Engineer: The target is a bacterial HicA family toxin from a type II toxin-antitoxin system: MLTPTQHTLDKLENLLKSAGYKVRYEKGNFKTGACLLQSSRMIVVNKFSNLESKVQAIAELIRQLEIDNEQLDDKQLAFLQQIRKTELQL

The starting antibody Fv is: VH: QVQLVQSGAEVKKPGASVKVSCKASGYNFTRSYIHWVRQAPGQGLEWMGWINPYDGGTNYAQKVQGRVTMTADTSTSTAYMDLRSLRSDDTAVYYCARQRTFYTETVWGQGTTVTVSS VL: DIVMTQTPLSLSVTPGQPASISCKSSQSSSPIIMILGFYWYLQKPGQPPQLLIYEGSKRSSGVPDRFSGSGSGTDFTLKISRVEAEDVGIYYCMQKLKQLATFGQGTKVEIK

Co-folded model of the target and the binder:
């Protein structure tokens, strides 16, 4: 279970950045999602969504995205396992 | 230099099992998935599944689900593919491959020929 | 499971002429998920497969610039601008999706 704190959001963002994604926060009427812009792998986070929604949306994206484990440190790799296990343990 | 070295050729009878090994060197074994791919004589490539050596997690192709077990021994940096209840149509060259996500080199083992015949 | 359909299944090409191979997926996802999981491989006679293209269009290390990949969604294309003798072999597309992978049937490329 991921706790929806700013600390958790920072860890999620840093995991994505280490894995080769760029993370941007933008204002607008859109769902947080991933896109490919000029070969850049972008995660665009809806700045207006609340902290719980941000944490949930980014965790779900990480479960779908390819992640290069060699770019992660041991703490990030353990965190990635936690993210994947929380979906699988229903 | 990244290298995957597989065990030698095997000849098996129908109903038996085979266990192919794949010893990795030149990278952190726990940080890349190992894929298993087979190729029957004169046929195309068939993906069988992957193992994550970090946590032992696996995912298998539907065609071999229930007959295959993939394992990893981190102390020896060796992945294993165990295929049970062999049939003649399991005759193939079996490859292990390390594919690093987003990057540029995929390293394949040399292949292991498994022949299933009466 | 995903089905990957390649066309054509074989090509006979005059040296120096272009070649084009198409690959279609039976399933779809968001465009970025499809592209990030899309690969082209070449298997030369008597060798294990080797990676040519990753992320739909990026060349693997040491792959000549006469190879180019393109496409999006469920449709991807490999082009060889000028086929050379060393390009002979069987070309496979491969799609990763939902933590599974599937190869296409292969396209055999020969020199005429």
């Amino acid at each position: 279970m991921l706790t929806p704190t700013q600390h958790t959001l920072d860890k999620l963002e840093n995991l994505l950045k280490s894995a080769g994604y760029k993370v941007r926060y933008e204002k607008g009427n859109f769902k947080t999602g991933a896109c490919l812009l000029q070969s850049s792998r972008m995660i665009v986070v809806n700045k207006f969504s609340n902290l719980e929604s941000k944490v949930q949306a980014i965790a779900e994206l990480i479960r779908q995205l390819e992640i290069d484990n060699e770019q992660l440190d041991d703490k990030q790799l353990a965190f990635l396992q936690q993210i994947r296990k929380t979906e699988l343990q229903l | 230099q990244v290298q995957l070295v597989q065990s030698g050729a095997e000849v098996k009878k129908p109903g038996a099992s085979v266990k192919v090994s794949c010893k990795a060197s030149g990278y952190n074994f726990t940080r890349s998935y190992i894929h298993w791919v087979r190729q029957a004589p004169g046929q195309g490539l068939e993906w069988m599944g992957w193992i994550n050596p970090y946590d032992g997690g696996t995912n298998y192709a539907q065609k071999v689900q229930g007959r295959v077990t993939m394992t990893a021994d981190t102390s020896t940096s060796t992945a294993y593919m165990d295929l049970r209840s062999l049939r003649s149509d399991d005759t193939a060259v079996y490859y292990c491959a390390r594919q690093r996500t987003f990057y540029t080199e995929t390293v394949w083992g040399q292949g292991t020929t498994v022949t299933v015949s009466s | 499971d995903i089905v990957m359909t390649q066309t054509p299944l074989s090509l006979s090409v005059t040296p120096g002429q272009p070649a084009s191979i198409s690959c279609k997926s039976s399933q779809s996802s968001s465009p970025i998920i499809m592209i990030l999981g899309f690969y082209w491989y070449l298997q030369k006679p008597g060798q294990p497969p080797q990676l040519l293209i990753y992320e739909g269009s990026k060349r693997s290390s040491g792959v000549p610039d006469r190879f180019s990949g393109s496409g999006s969604g469920t449709d991807f294309t490999l082009k060889i601008s000028r086929v050379e003798a060393e390009d002979v072999g069987i070309y496979y597309c491969m799609q990763k999706l939902k933590q599974l992978a599937t190869f296409g049937q292969g396209t055999k490329v020969e020199i005429k």

How does it sit?

Analyst: Every structure and effect here comes from prediction, and none is confirmed by experiment. Binder residues carry HC or LC, for heavy or light chain, and are numbered sequentially along each chain; unprefixed residues are the target's.

HC R31, HC R98, HC R100 and LC K96 form salt bridges along an acidic stretch comprising E66, D68, E70 and D74. HC F102 rests against Y21, R41 and E66, while LC I32 covers the strand from A34 to L36.

Engineer: What does HC D55N/R100L do?

Analyst: HC D55 hydrogen-bonds to Q81, and HC R100 pairs with D68 and E70. Predicted binding is about unchanged, so the baseline stays. Both positions largely disengage, but new hydrogen bonds from HC Q99 to D68 and HC Y103 to R41 may compensate.

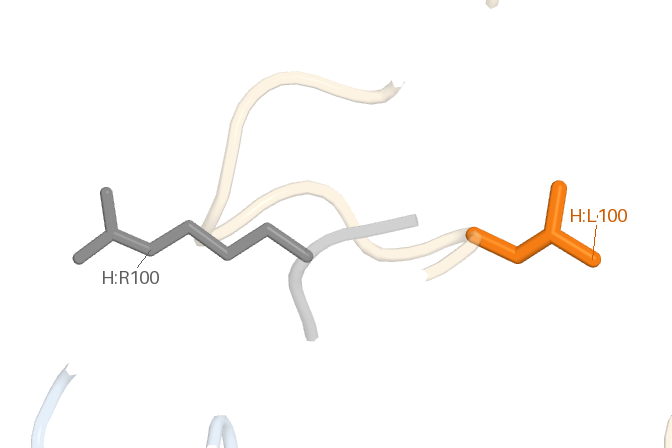
HC R100L, with the old binder laid onto the new pose: old side chains are gray, new ones orange and target residues blue, though none is close enough to appear here. The close-ups each come from a single predicted structure, whose polar contacts are dashed; the description keeps to bonds found in a majority of the models.

Engineer: And HC F102H, at the ring touching Y21, R41 and E66?

Analyst: It is computed to be neutral and is not kept. Histidine hydrogen-bonds to the backbones of A19 and E66, but HC T101 loses its bond to E66, perhaps an even trade.

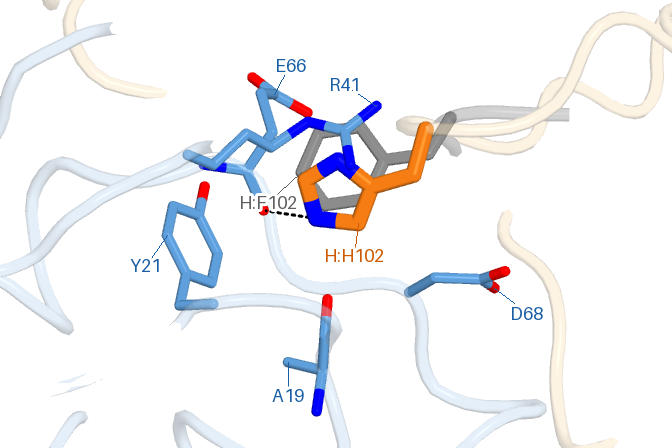
HC F102H with target A19, Y21, R41, E66 and D68.

Engineer: What about HC T101P/F102H?

Analyst: The threonine lies along E66, I67 and D68, bonding to E66, beside that same phenylalanine. The pair is predicted to improve binding and becomes the baseline. Proline covers the same stretch, while histidine bonds to Y21 and the E66 backbone. Since histidine alone is neutral, proline seems to make the difference, possibly by stiffening the loop and positioning its neighbor.

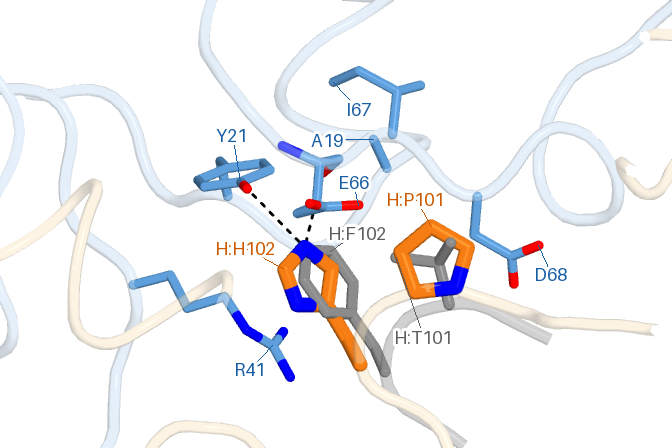
HC T101P/F102H with target Y21, R41, E66, I67 and D68.

Engineer: How does HC Y103H fare?

Analyst: The tyrosine has no stable partner on the target. This mutant is a better predicted binder and is carried forward. Histidine hydrogen-bonds to D68 and Q71, so the smaller ring probably places its polar atoms where tyrosine cannot.

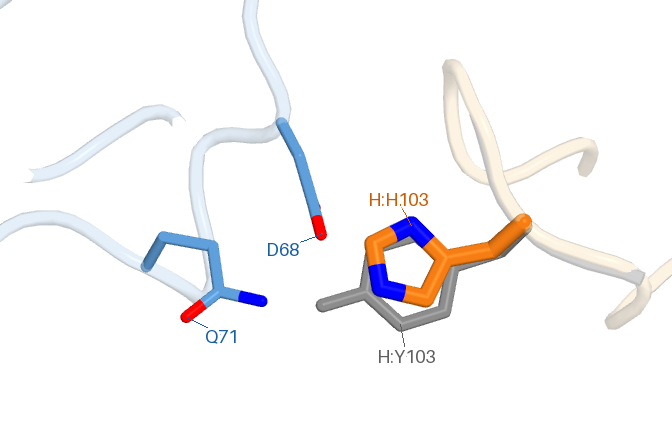
HC Y103H with target D68 and Q71.

Engineer: What happens with HC Y54F?

Analyst: The tyrosine leans on helix residues L77 and Q81. Predicted binding holds level, and the baseline stands. Phenylalanine settles against D74, L77 and A78, suggesting that the hydroxyl is dispensable.

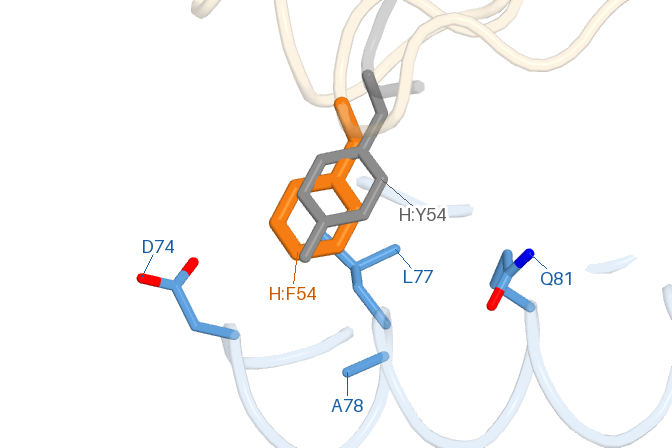
HC Y54F with target D74, L77, A78 and Q81.

Engineer: And HC R100Y?

Analyst: In this baseline the arginine lies against D68 and E70, salt-bridging to D68. The mutation is predicted to impair binding severely. Tyrosine only grazes D68, and HC S32 loses its bond to E70. A neutral ring apparently cannot replace the charge in this version of the loop.

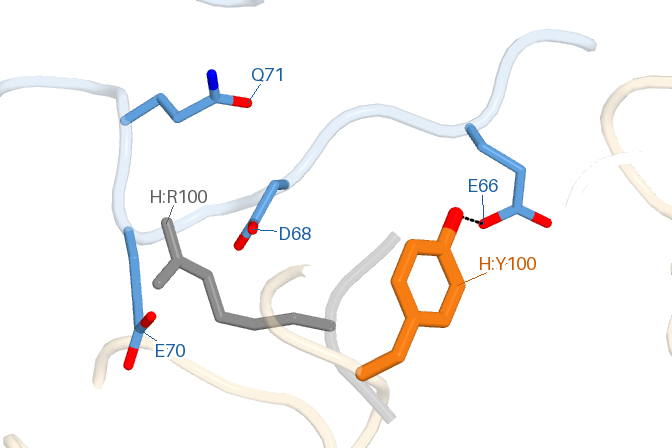
HC R100Y with target E66, D68, E70 and Q71.

Engineer: Suppose HC H102W comes with LC K58D?

Analyst: The histidine bonds to Y21 and the E66 backbone, and the lysine sits near the similarly charged R41. Together the mutations are computed to be unfavorable. Tryptophan touches A19, Y21, R41 and E66 without hydrogen bonding, and aspartate finds no partner. The lost bonds may outweigh any relief from repulsion, though neither mutation is isolated.

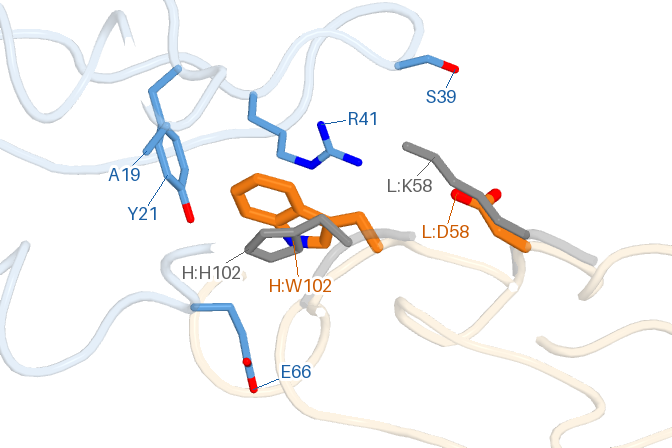
HC H102W and LC K58D with target A19, Y21, S39, R41 and E66.

Engineer: What does HC R100E do to the position facing D68 and E70?

Analyst: The mutant is predicted to bind far more weakly. Glutamate puts a negative charge beside D68, likely turning attraction into repulsion, and HC P101 also loses contact with D68.

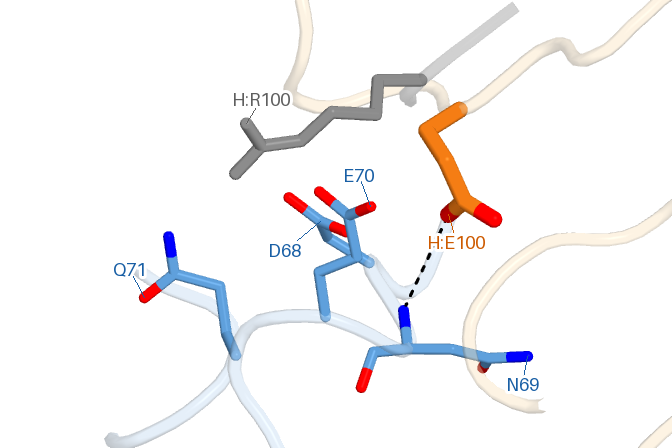
HC R100E with target D68, N69, E70 and Q71.

Engineer: How about HC R31Y/H102I?

Analyst: HC R31 pairs with D74, bonds to the N69 and L72 backbones and touches E70 and L77; HC H102 holds Y21 and E66. This is a much poorer predicted binder. Tyrosine retains only E70, and isoleucine merely brushes its surroundings. Polar contacts vanish at both sites, so either mutation could be responsible.

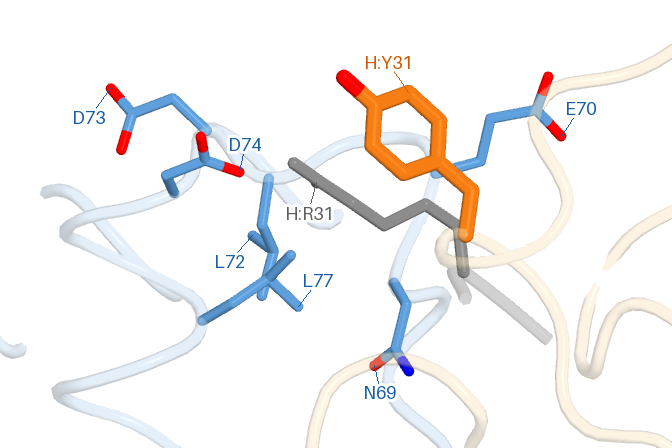
HC R31Y with target N69, E70, L72, D74 and L77.

Engineer: And HC R98A with LC S29G?

Analyst: The arginine forms a salt bridge with E70, while the serine just reaches Q64. The combination is predicted to diminish binding sharply. Neither replacement engages the target, and the HC S32 bond to E70 goes too. The loosened hold on E70 is the likelier cause, but glycine may also contribute.

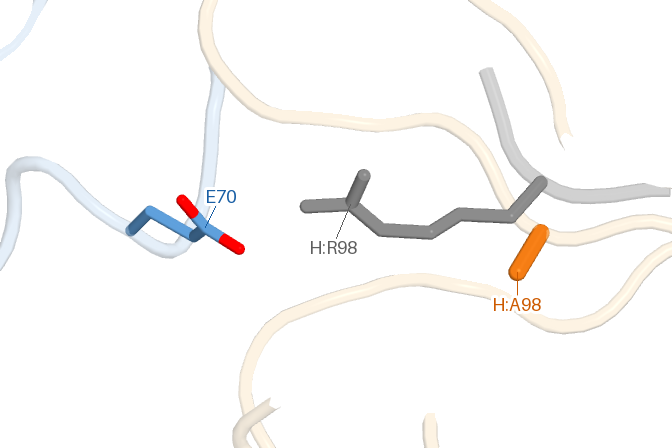
HC R98A with target E70.

Engineer: What about HC S32R, replacing the serine that bonds to E70?

Analyst: It is predicted to impair binding. The new arginine pairs with D68 and E70, but HC R98 loses its own bridge to E70. The arginines seem to compete, so extra positive charge need not help even on an acidic surface.

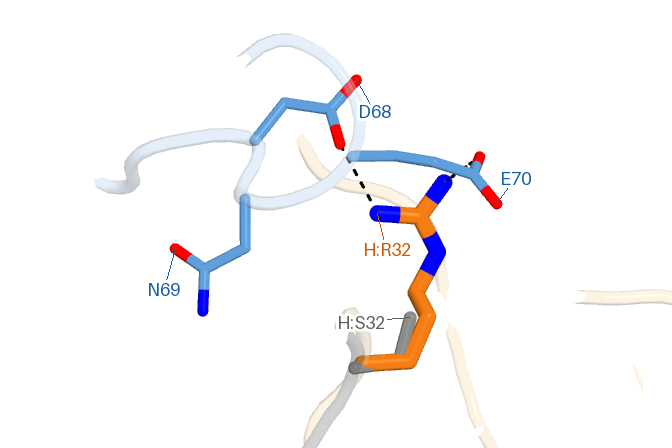
HC S32R with target D68, N69 and E70.

Engineer: How does HC Y33L with LC L36V do?

Analyst: The tyrosine hydrogen-bonds to R84, and LC L36 rests on R41. The mutant is predicted to bind more weakly. HC L33 makes no lasting contact, and although valine touches R41 and E66, LC Y39 loses its bond to E66. The missing hydrogen bonds plausibly matter, with each mutation's share unresolved.

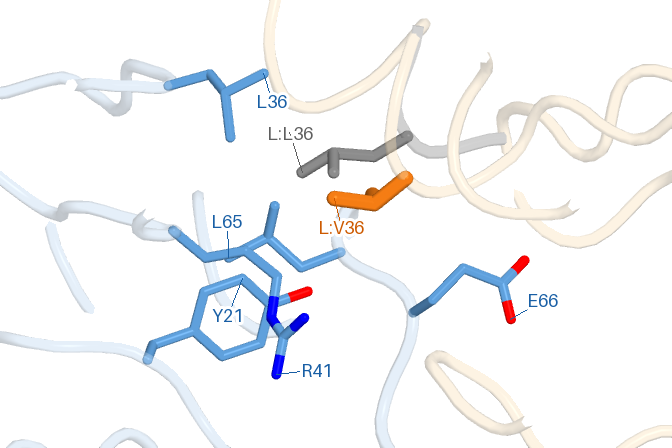
LC L36V with target Y21, L36, R41, L65 and E66.

Engineer: And LC K98R?

Analyst: The lysine has no consistent target contact. The mutation is predicted to boost binding and joins the baseline. Arginine forms a salt bridge with E60 and lies against Q64, with a hydrogen bond between their backbones. Nearby, LC S29 gains a bond to Q64 and LC Q99 one to R84. The charge is unchanged, so arginine's reach and broad, flat tip probably matter.

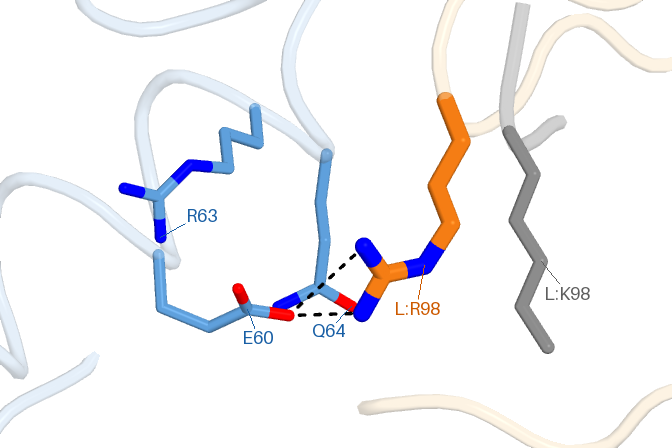
LC K98R with target E60, R63 and Q64.

Engineer: What does HC R31K do?

Analyst: That arginine now touches E70 and L77 and pairs with D74. Lysine makes a poorer predicted binder. It contacts N69, E70 and L77 and bonds to the L72 backbone, but misses D74, which may be the costly loss.

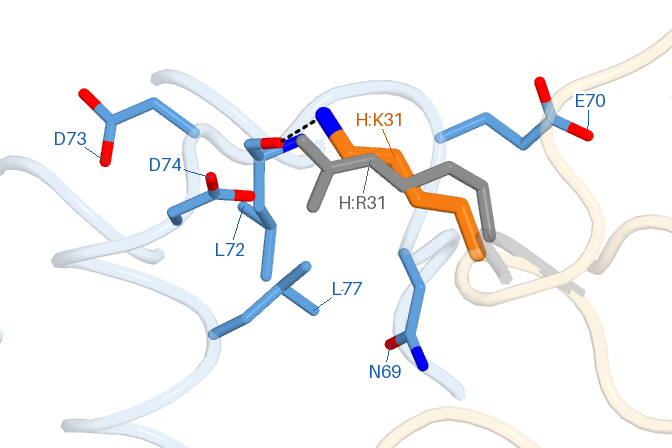
HC R31K with target N69, E70, L72, D74 and L77.

Engineer: And HC D55Q?

Analyst: The aspartate only skims Q81 in this baseline. The mutation is computed to be unfavorable. Glutamine skims Q81 too, so local contacts do not explain it. LC R98 lets go of E60 and Q64, for no evident reason.

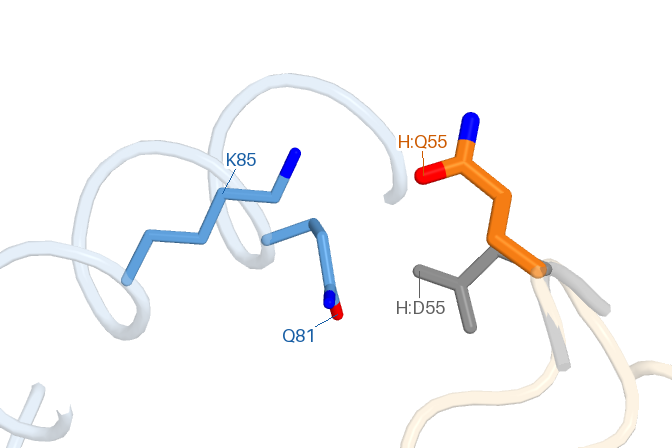
HC D55Q with target Q81 and K85.

Engineer: What about HC R31Y/N52T?

Analyst: The arginine engages E70, D74 and L77, while the asparagine lightly touches N69 and Q81. Predicted binding is much the same, leaving the baseline in place. Tyrosine keeps E70 and L77 and hydrogen-bonds to D74, threonine brushes N69, and HC Y33 gains bonds to N69 and the I67 backbone. These may offset the lost salt bridge.

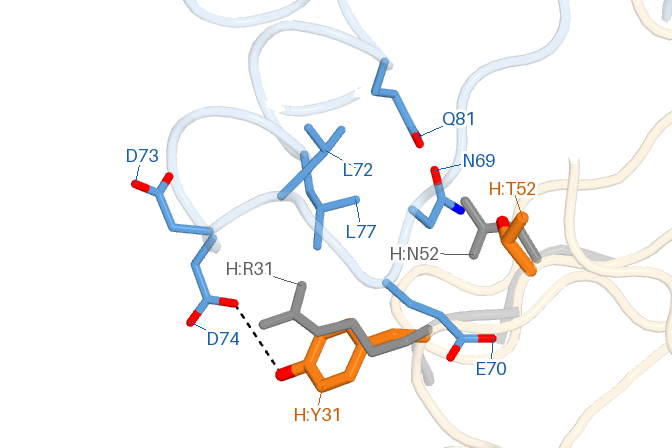
HC R31Y/N52T with target N69, E70, D74, L77 and Q81.

Engineer: How does HC H102E fare?

Analyst: The histidine lies against R41 and bonds to Y21 and the E66 backbone. Replacing it is predicted to diminish binding greatly. Glutamate gains a salt bridge with R41 but drops those bonds, and LC Y39 separates from E66. A negative charge so near E66 probably costs more than the bridge returns.

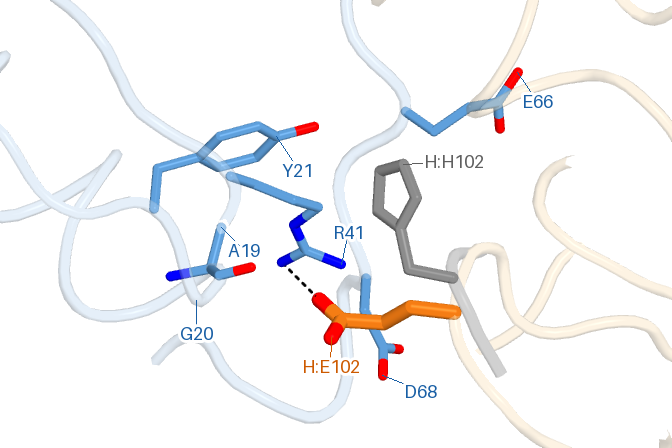
HC H102E with target Y21, R41, E66 and D68.

Engineer: And HC R100L by itself?

Analyst: The arginine still pairs with D68 and touches E70. This mutant is predicted to bind far more weakly. Leucine keeps only E70, and LC R98 loses its bridge to E60. The same mutation is tolerated alongside HC D55N in the starting design, perhaps because that loop finds compensating bonds that do not appear here.

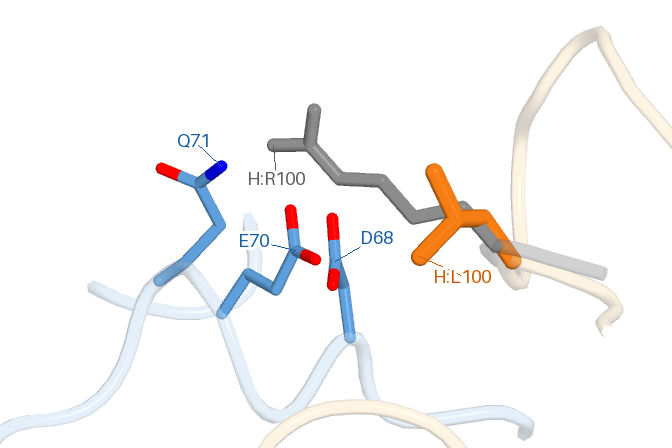
HC R100L with target D68, E70 and Q71.

Engineer: Which design comes out best?

Analyst: The one carrying HC T101P/F102H/Y103H and LC K98R, a far better predicted binder than the start, with a confidently modelled interface: VH: QVQLVQSGAEVKKPGASVKVSCKASGYNFTRSYIHWVRQAPGQGLEWMGWINPYDGGTNYAQKVQGRVTMTADTSTSTAYMDLRSLRSDDTAVYYCARQRPHHTETVWGQGTTVTVSS VL: DIVMTQTPLSLSVTPGQPASISCKSSQSSSPIIMILGFYWYLQKPGQPPQLLIYEGSKRSSGVPDRFSGSGSGTDFTLKISRVEAEDVGIYYCMQKLRQLATFGQGTKVEIK

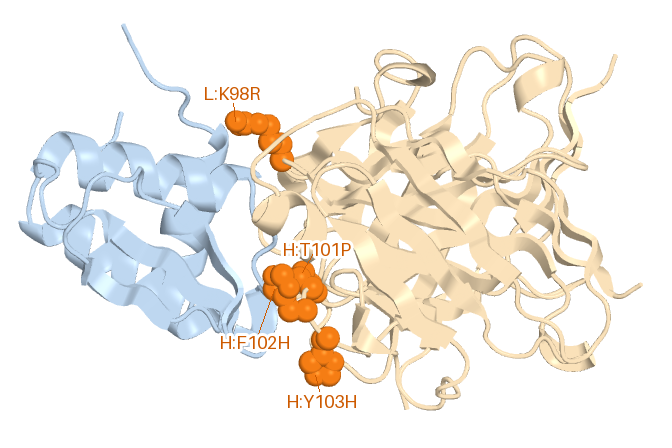
The whole final complex, with the target pale blue, the binder pale orange and side chains that differ from the start as orange spheres.

Engineer: So what does this target want from a binder?

Analyst: The predictions favor arginines matched to particular acids: HC R100 to D68, HC R98 to E70, LC R98 to E60 and HC R31 to D74, although tyrosine can stand in at HC 31 alongside HC N52T. They favor proline at HC 101 and compact, hydrogen-bonding histidines at HC 102 and HC 103, though the latter's contacts do not persist in the final model. Around these, LC Y39 and LC K96 hold E66, LC E55 pairs with R41, hydrophobic LC I32 covers the strand, and either tyrosine or phenylalanine at HC 54 meets L77.

They argue against glutamate at HC 100 or HC 102, neutral replacements for HC R100 in the remodelled loop, lysine at HC 31, and an arginine at HC 32 crowding E70. Mutants that include tryptophan or isoleucine at HC 102 also fall behind. A new salt bridge appears to help only when the existing polar contacts survive it.